Tuning a minibinder against Alistipes purine phosphorylase

The target was a purine phosphorylase from Alistipes.

Target sequence: MKNEKIVILSPTEPEIAPFRYGAADGPEIRIAGVGPYRCAVTTMAAVRDCDPQLLILAGIAGAYPGSGLSVGQTVLVASECAADAGSFVAGDFTPKFSGRYDCPWLPAGVPFRAVDSNSVGVAGTPFADRVGVQIENMEGAAFFYACLQCGVPFLELRAVSNRVGDPFPEWDVRGAVTALADSLCELLHFLNTERT

Starting binder: MRSSSFSSEAQREHDYAVEAARRGSKSGDGRFTLADAIFIMGLALQLWKDGLIDEDDLEEVFDYIADNSNLDDDELARLRRYMEKFIERRR

Computed backbone of the complex, before any changes:
């Protein structure tokens, strides 16, 4: 798949700034916006406007305790769930949607662990089901859904900025976005050379 | 100071960005590294894109970085090009 049109989405400019700063002739970048609504709209607009052969959502994420992930580690996302959609029944959260959205496009042979992710409207949402899930973000489920609806190949790349539950002063956002840029360059290099 | 250019939300986000970069500084003397500078500029550009600050505010952010960083002339010139290209794509 050499010379394929790849478009990068990122929720915010600060998340992608190190990559944009360093990439004079890199792929087109669009700012998706934070949260599911802005991300879904921007994803659909990118498909319409660019006709991409691959969309990559690049951003930061929080790692759940027990995930085995380190702050500064970059991962690919195998699945997403809108984990805060549901109701409380007798004081227990009952999810509205029992399924996860899967990425069928994960490349083999890349140096990134593939993990399962939740998308939440509030960082650290206490009632979201974390069993078997490694990270959370605010956009990924909307991105997966939009790409699956359009039939567009996609990947999600996330750098861990914090452990979920850590107070904000303990987050390493700057380190995470630097690692994200390095990993995104490495992923793009792999996709350009190893898919022949 | 540009009181007419800032809402309470925009001022709070600007101050937050500066504090976040200072906490992440690796220089040991409190001056911004290149990574700090890119992060601060990226946050400012996001605020500008959202209509919360104007181009004069972006110039103030750039000048603040230049005055408080260990960046050399080439790094500052590249940071300015990053800012200017971002603005040009959005006009």
């Amino acid at each position: 798949m050499k010379n394929e049109k790849i478009v990068i989405l990122s929720p915010t400019e600060p998340e992608i700034a190190p990559f944009r700063y360093g990439a004079a002739d890199g792929p087109e970048i669009r700012i998706a916006g934070v949260g599911p609504y802005r991300c879904a709209v921007t994803t659909m607009a990118a498909v319409r406007d660019c006709d991409p052969q691959l969309l990559i959502l690049a951003g930061i994420a929080g790692a759940y305790p027990g995930s085995g992930l380190s702050v500064g580690q970059t991962v690919l996302v195998a699945s997403e769930c809108a984990a805060d959609a549901g109701s409380f029944v007798a004081g227990d959260f009952t999810p509205k949607f029992s399924g996860r959205y899967d990425c069928p496009w994960l490349p083999a042979g890349v140096p990134f662990r593939a993990v399962d992710s939740n998308s939440v409207g509030v960082a650290g949402t206490p009632f979201a089901d974390r069993v078997g899930v490694q990270i959370e973000n605010m956009e990924g489920a909307a991105f997966f859904y939009a790409c699956l609806q359009c039939g567009v190949p996609f990947l999600e790349l996330r750098a861990v900025s914090n452990r979920v539950g850590d107070p904000f002063p303990e987050w390493d956002v700057r380190g995470a976005v630097t690692a994200l840029a390095d990993s995104l360059c490495e992923l793009l290099h792999f996709l350009n050379t190893e898919r022949t | 100071m540009r009181s007419s250019s800032f809402s309470s939300e925009a001022q709070r986000e600007h101050d937050y960005a500066v504090e976040a970069a200072r906490r992440g500084s690796k220089s040991g003397d409190g001056r911004f590294t290149l990574a700090d500078a890119i992060f601060i500029m990226g946050l400012a550009l996001q605020l500008w894109k959202d209509g919360l600050i104007d181009e004069d505010d972006l110039e103030e952010v750039f000048d603040y970085i230049a005055d408080n960083s260990n960046l050399d002339d080439d790094e500052l010139a590249r940071l300015r090009r990053y800012m200017e290209k971002f603005i040009e794509r959005r006009r």

Nothing here was measured in a lab, so every structure and binding effect is a computed prediction.

Step 1 was L43P, in the binder's second helix, where Leu43 rested against target Pro14. The binder bearing L43P was predicted to stick far worse than its parent, the starting design. No reliable complex emerged, probably because proline lacks a backbone NH and disrupts helices.

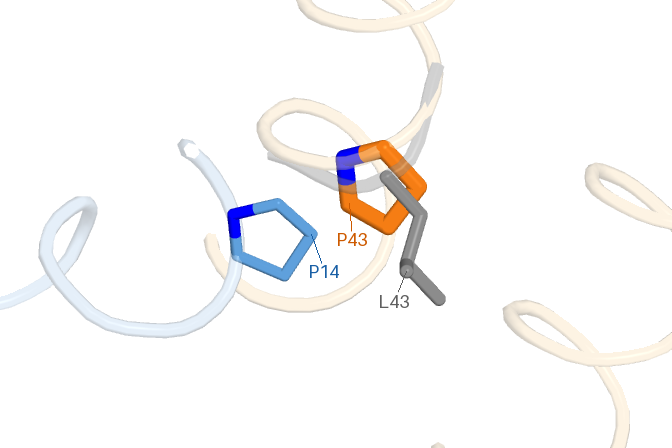
L43P beside target Pro14, with the old side chain gray, the new one orange and the target blue. Throughout, dashed lines are the polar contacts of just the one model drawn; the text goes by what most predictions agree on, which may be fewer bonds.

Step 2 combined L34Y, Q46E and Y82Q. Leu34 touched target Tyr21, while Gln46 lay against target Thr12 and Pro14 and hydrogen-bonded to the Glu13 backbone. Tyr82 bonded to target Glu13 and covered Ala17, Arg20 and Tyr21. The computed verdict was greatly reduced binding, with no trustworthy pose. Placing an acid near target Glu13 and removing a well-packed ring could both have hurt.

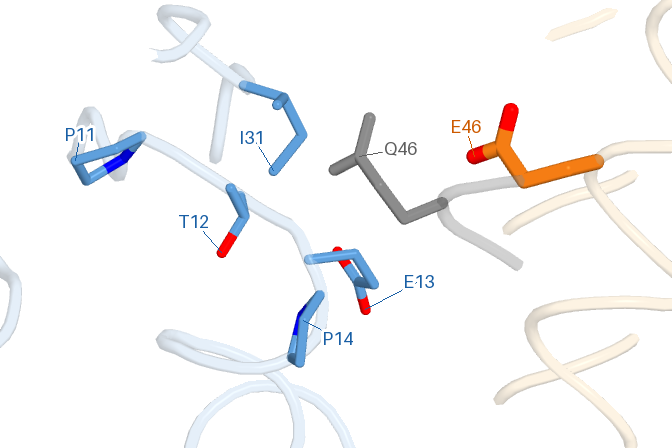
Q46E, overlaid on the parent's pose, near target Thr12, Glu13, Pro14 and Ile31.

Step 3, D36Y, replaced a helix 2 aspartate that formed a salt bridge with target Arg174. Predicted binding went down. The tyrosine still leaned on that arginine, but packing apparently could not replace the charge pair.

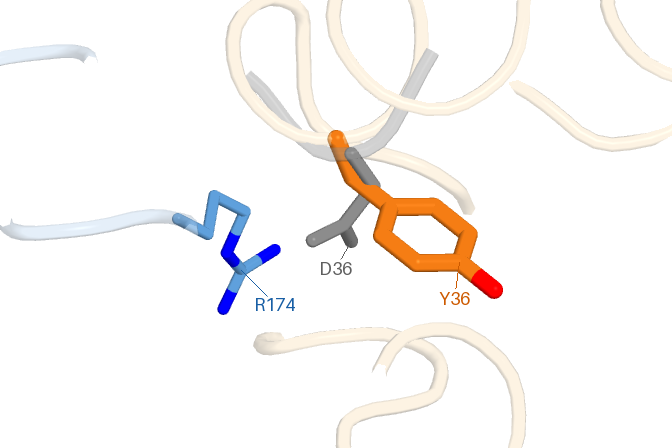
D36Y next to target Arg174.

Step 4 was R90Y in helix 4, where Arg90 had no lasting contact with the target. Relative to the parent, it was predicted to bind better, and it was carried forward. Binder Tyr90 and Phe86 both settled against target Ile31, and binder Phe39 reached target Val177. The tyrosine probably gave that hydrophobic isoleucine a better partner than a flexible, charged chain.

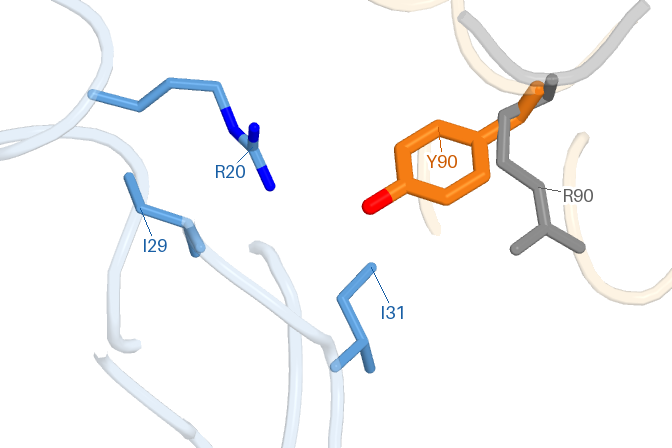
R90Y with target Arg20, Ile29 and Ile31.

Step 5 made R23M, F39V and R89H. Arg23 touched target Pro169, Phe39 spanned target Pro14, Val173, Arg174 and Val177, and Arg89 paired with target Glu28 while sitting near Arg20. Modelled in complex, this variant seemed a weaker binder. Met23 kept its contact, but Val39 held only target Arg174, His89 just grazed target Ile29, and binder Phe86 left target Ile31. The lost ring and salt bridge were both plausible causes.

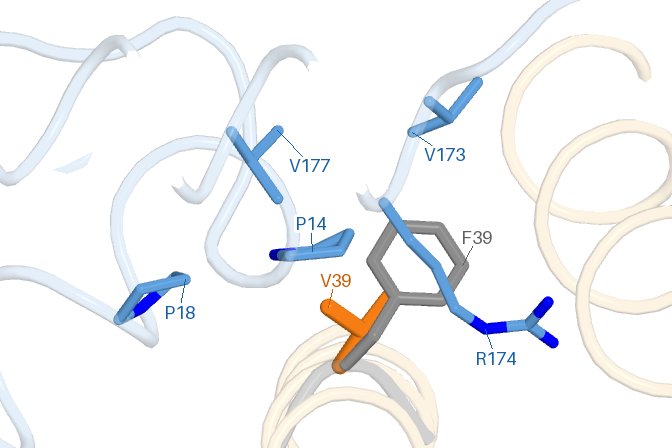
F39V among target Pro14, Val173, Arg174 and Val177.

Step 6 brought S8D, A20Q and G42S. Ser8 and Ala20, in helix 1, had no steady partners, and Gly42, in helix 2, only brushed target Glu13, Pro14 and Ala17. This binder was predicted to stick better and became the parent. Gln20 hydrogen-bonded to the backbone of target Trp171, Val173 and Arg174, Ser42 fitted against target Glu13 and Pro14, and Asp8 stayed uninvolved. Binder Leu79 gained a backbone hydrogen bond to target Tyr21, though some packing elsewhere was lost. The glutamine amide, which both donates and accepts hydrogen bonds, was a likely contributor but was not tested alone.

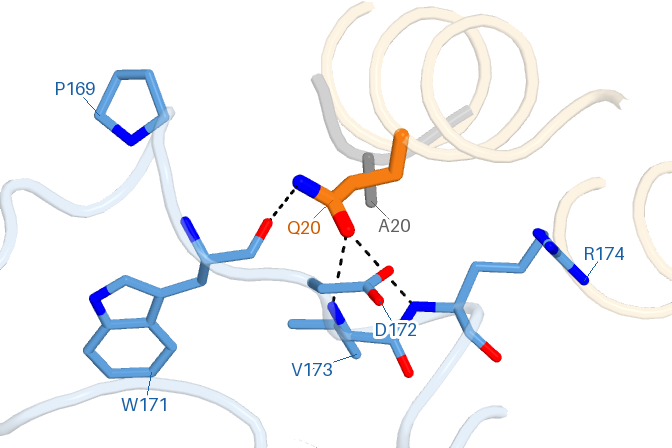
A20Q with target Trp171, Val173 and Arg174.

Step 7 tried Q20I, F39Q and Y90F. Gln20 held those backbone bonds, Phe39 covered the patch around target Val173, and Tyr90 touched target Ile31. The verdict was much poorer predicted binding. Ile20 made no steady contact, Gln39 kept only target Arg174, and Phe90 left target Ile31 and merely skimmed Arg20. An isoleucine side chain cannot hydrogen-bond and glutamine covers valines poorly, so the chemistry was probably mismatched at both sites.

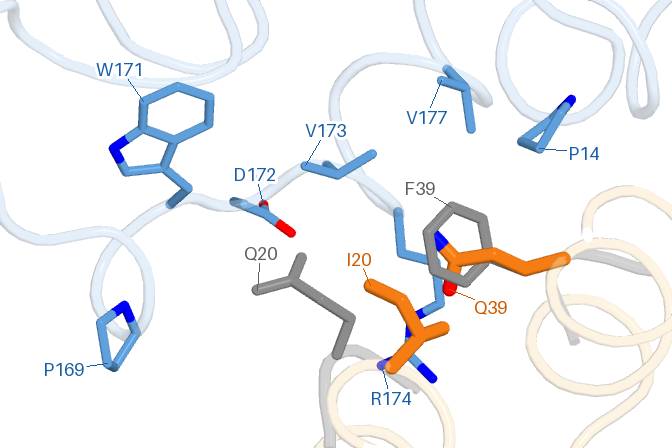
F39Q and Q20I near target Pro14, Trp171, Val173, Arg174 and Val177.

Step 8 changed a stretch of helix 2 with M41L, S42A and L43W. Met41 had no stable contact, Ser42 touched target Glu13 and Pro14, and Leu43 touched that same proline. Predicted binding went up, and all three mutations were kept. Trp43 bridged target Pro14 and Val173, Ala42 stayed on target Glu13, and Leu41 remained uninvolved. Binder Tyr16 also reached target Val173, and a backbone bond to target Arg174 shifted from binder Gly24 to Ala21. The broad indole may have tied two hydrophobic patches together, although binder Phe39 and Phe86 gave up some packing.

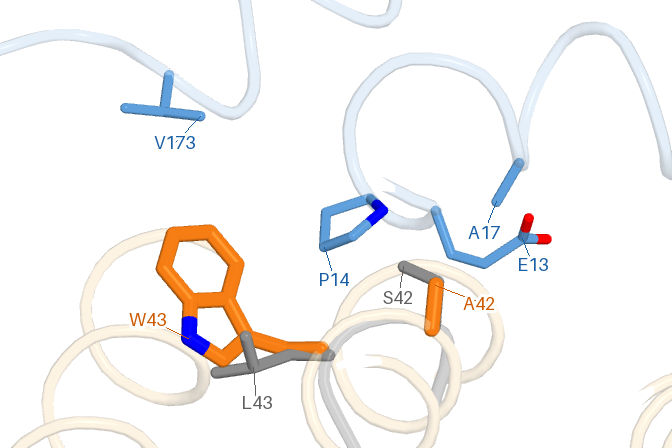
S42A and L43W with target Glu13, Pro14, Ala17 and Val173.

Step 9 was A42K, at the alanine lying against target Glu13. Relative to the parent, it was expected to bind far worse, and it could not be placed with confidence. Lysine beside glutamate looks attractive on paper, but this spot probably had room only for something like glycine, serine or alanine.

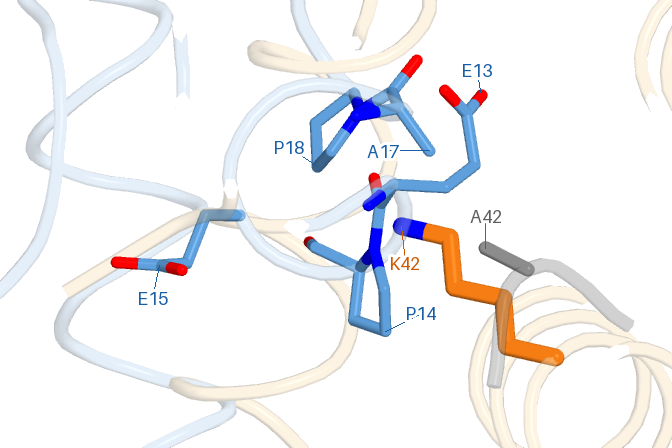
A42K, overlaid on the parent's pose, near target Glu13, Pro14, Glu15 and Ala17.

Step 10 combined Q20K, W43I and L79M. Gln20 bonded to the target backbone around Val173, Trp43 spanned target Pro14 and Val173, and Leu79 sat on target Tyr21. In the modelled complex, the variant seemed a much weaker binder. Met79 preserved its contacts, but Lys20 found no partner, Ile43 reached only target Pro14, and binder Tyr16 and Ala21 lost their hydrogen bonds to the target. Helix 1 had apparently lost much of its anchoring.

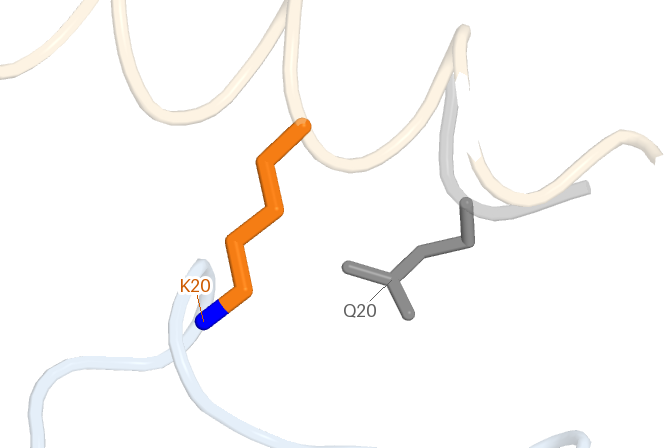
Q20K, with the parent laid onto the variant's pose.

Step 11 made L34K, I38F and Y82H. All three original residues touched target Tyr21, with Ile38 also on target Ala17 and Tyr82 on target Glu13 and Arg20. The binder bearing these was predicted to stick worse than the parent. His82 hydrogen-bonded to target Glu13 and Tyr21, but Lys34 disengaged, Phe38 lost target Ala17, and binder Leu79 came off target Tyr21. The added hydrogen bond probably could not offset thinner hydrophobic cover around that ring.

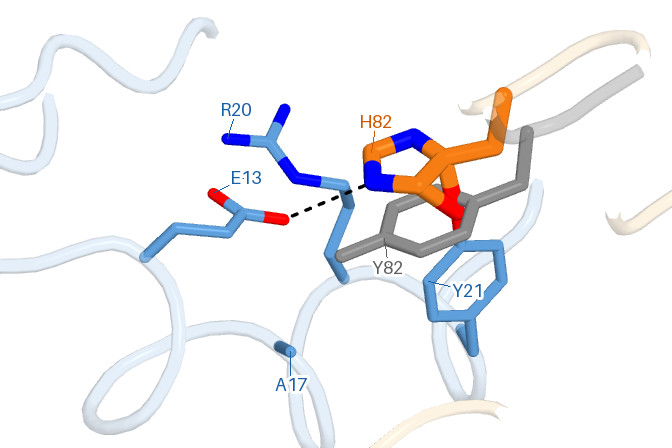
Y82H with target Glu13, Ala17, Arg20 and Tyr21.

Step 12 was Y16W, N70D and Y90N. Tyr16 lay on target Phe168 and Val173 and bonded to the former's backbone, Asn70 sat uninvolved in a loop, and Tyr90 touched target Ile31. The computed verdict was reduced binding. Trp16 kept the packing without the hydrogen bond, and neither Asp70 nor Asn90 held the target. Binder Gln20, Arg23 and Trp43 also lost contacts. Losing either tyrosine could have accounted for the drop.

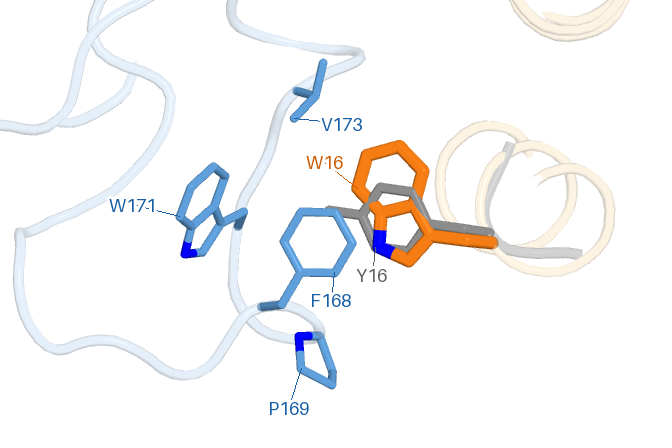
Y16W near target Phe168, Pro169, Trp171 and Val173.

Step 13 brought A42L, E75V and F86L. Ala42 and Phe86 both rested on target Glu13, while Glu75 only grazed target Tyr21. Predicted binding fell sharply, leaving no dependable pose. Crowding at binder position 42 would agree with the lysine result, though the other mutations may have contributed.

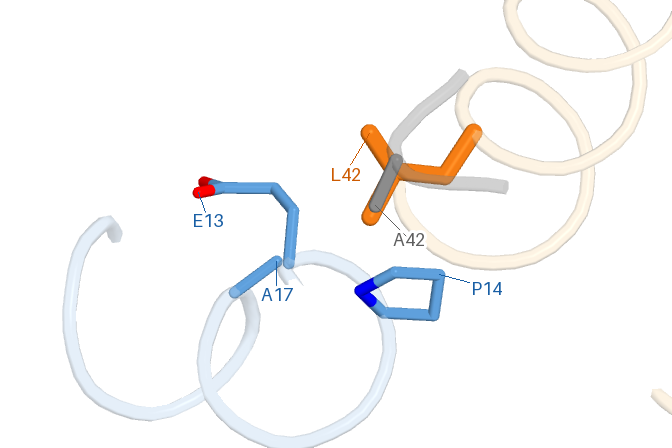
A42L with target Glu13, Pro14 and Ala17.

Step 14 was E75Q alone, at that helix 4 position on the fringe of target Tyr21. It was predicted to bind about the same as the parent, which was retained. Gln75 made the same glancing contact, suggesting that the charge mattered little there.

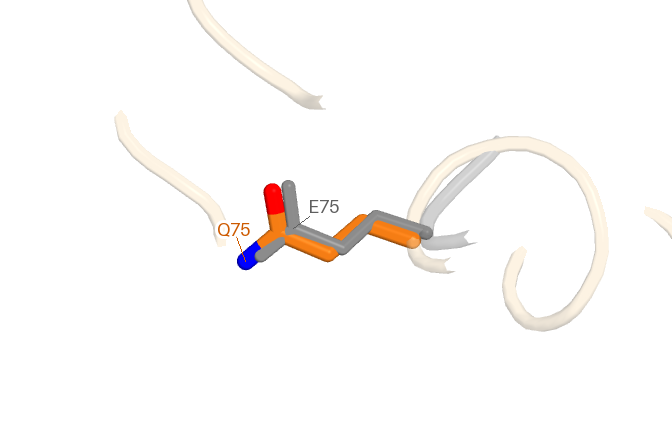
Close-up of E75Q on the binder.

Step 15 combined A42S, K49L and I53V. Ala42 touched target Glu13, Lys49 lay on target Ile31, and Ile53, in a loop, had no steady partner. Modelled in complex, the variant seemed no different as a binder and was not kept. Ser42 added target Pro14, Leu49 retained target Ile31, and Val53 stayed uninvolved. Binder Asp50 gained a salt bridge to target Arg38 while binder Trp43 lost target Val173, so gains and losses may have cancelled.

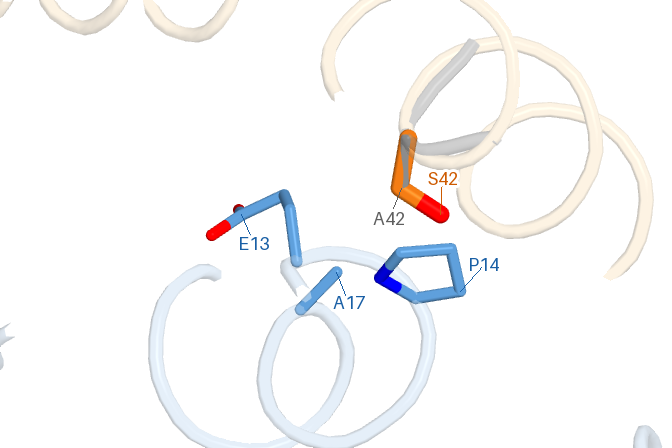
A42S beside target Glu13, Pro14 and Ala17.

The best design was the one from step 8, carrying S8D, A20Q, M41L, G42A, L43W and R90Y relative to the start. It was predicted to bind far better than the starting binder, with a confidently modelled interface.

Its sequence: MRSSSFSDEAQREHDYAVEQARRGSKSGDGRFTLADAIFILAWALQLWKDGLIDEDDLEEVFDYIADNSNLDDDELARLRRYMEKFIERYR

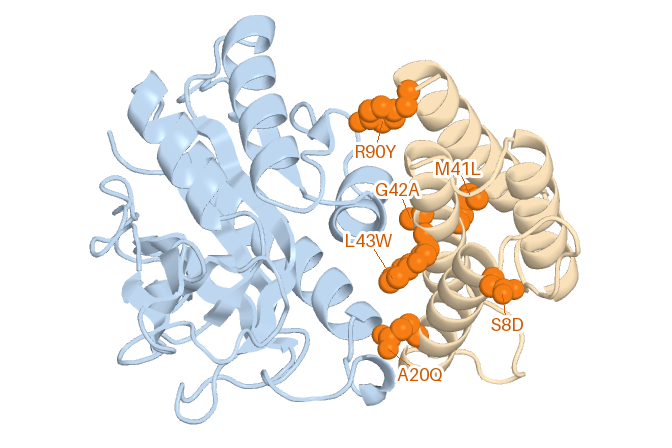
The whole final complex, with the target pale blue, the binder pale orange and side chains that differ from the start as orange spheres.

For this target, the predictions favored hydrogen bonds to the backbone between Phe168 and Arg174, supplied by binder Tyr16, Gln20 and Arg23, plus an acid at binder position 36 for target Arg174. They favored large aromatics at binder positions 39 and 43 over target Pro14, Val173 and Val177, and tyrosine at 90 against target Ile31. The best design also surrounded target Tyr21 with binder Leu34, Ile38, Leu79 and Tyr82, and kept binder Gln46 on the backbone of target Glu13. Many of these preferences came from grouped mutations, so they are less certain than the single changes.

The models preferred a small residue, such as alanine or serine, at binder position 42. They argued against bulk there, against proline at 43, and against trading a salt bridge or hydrogen bond for packing alone.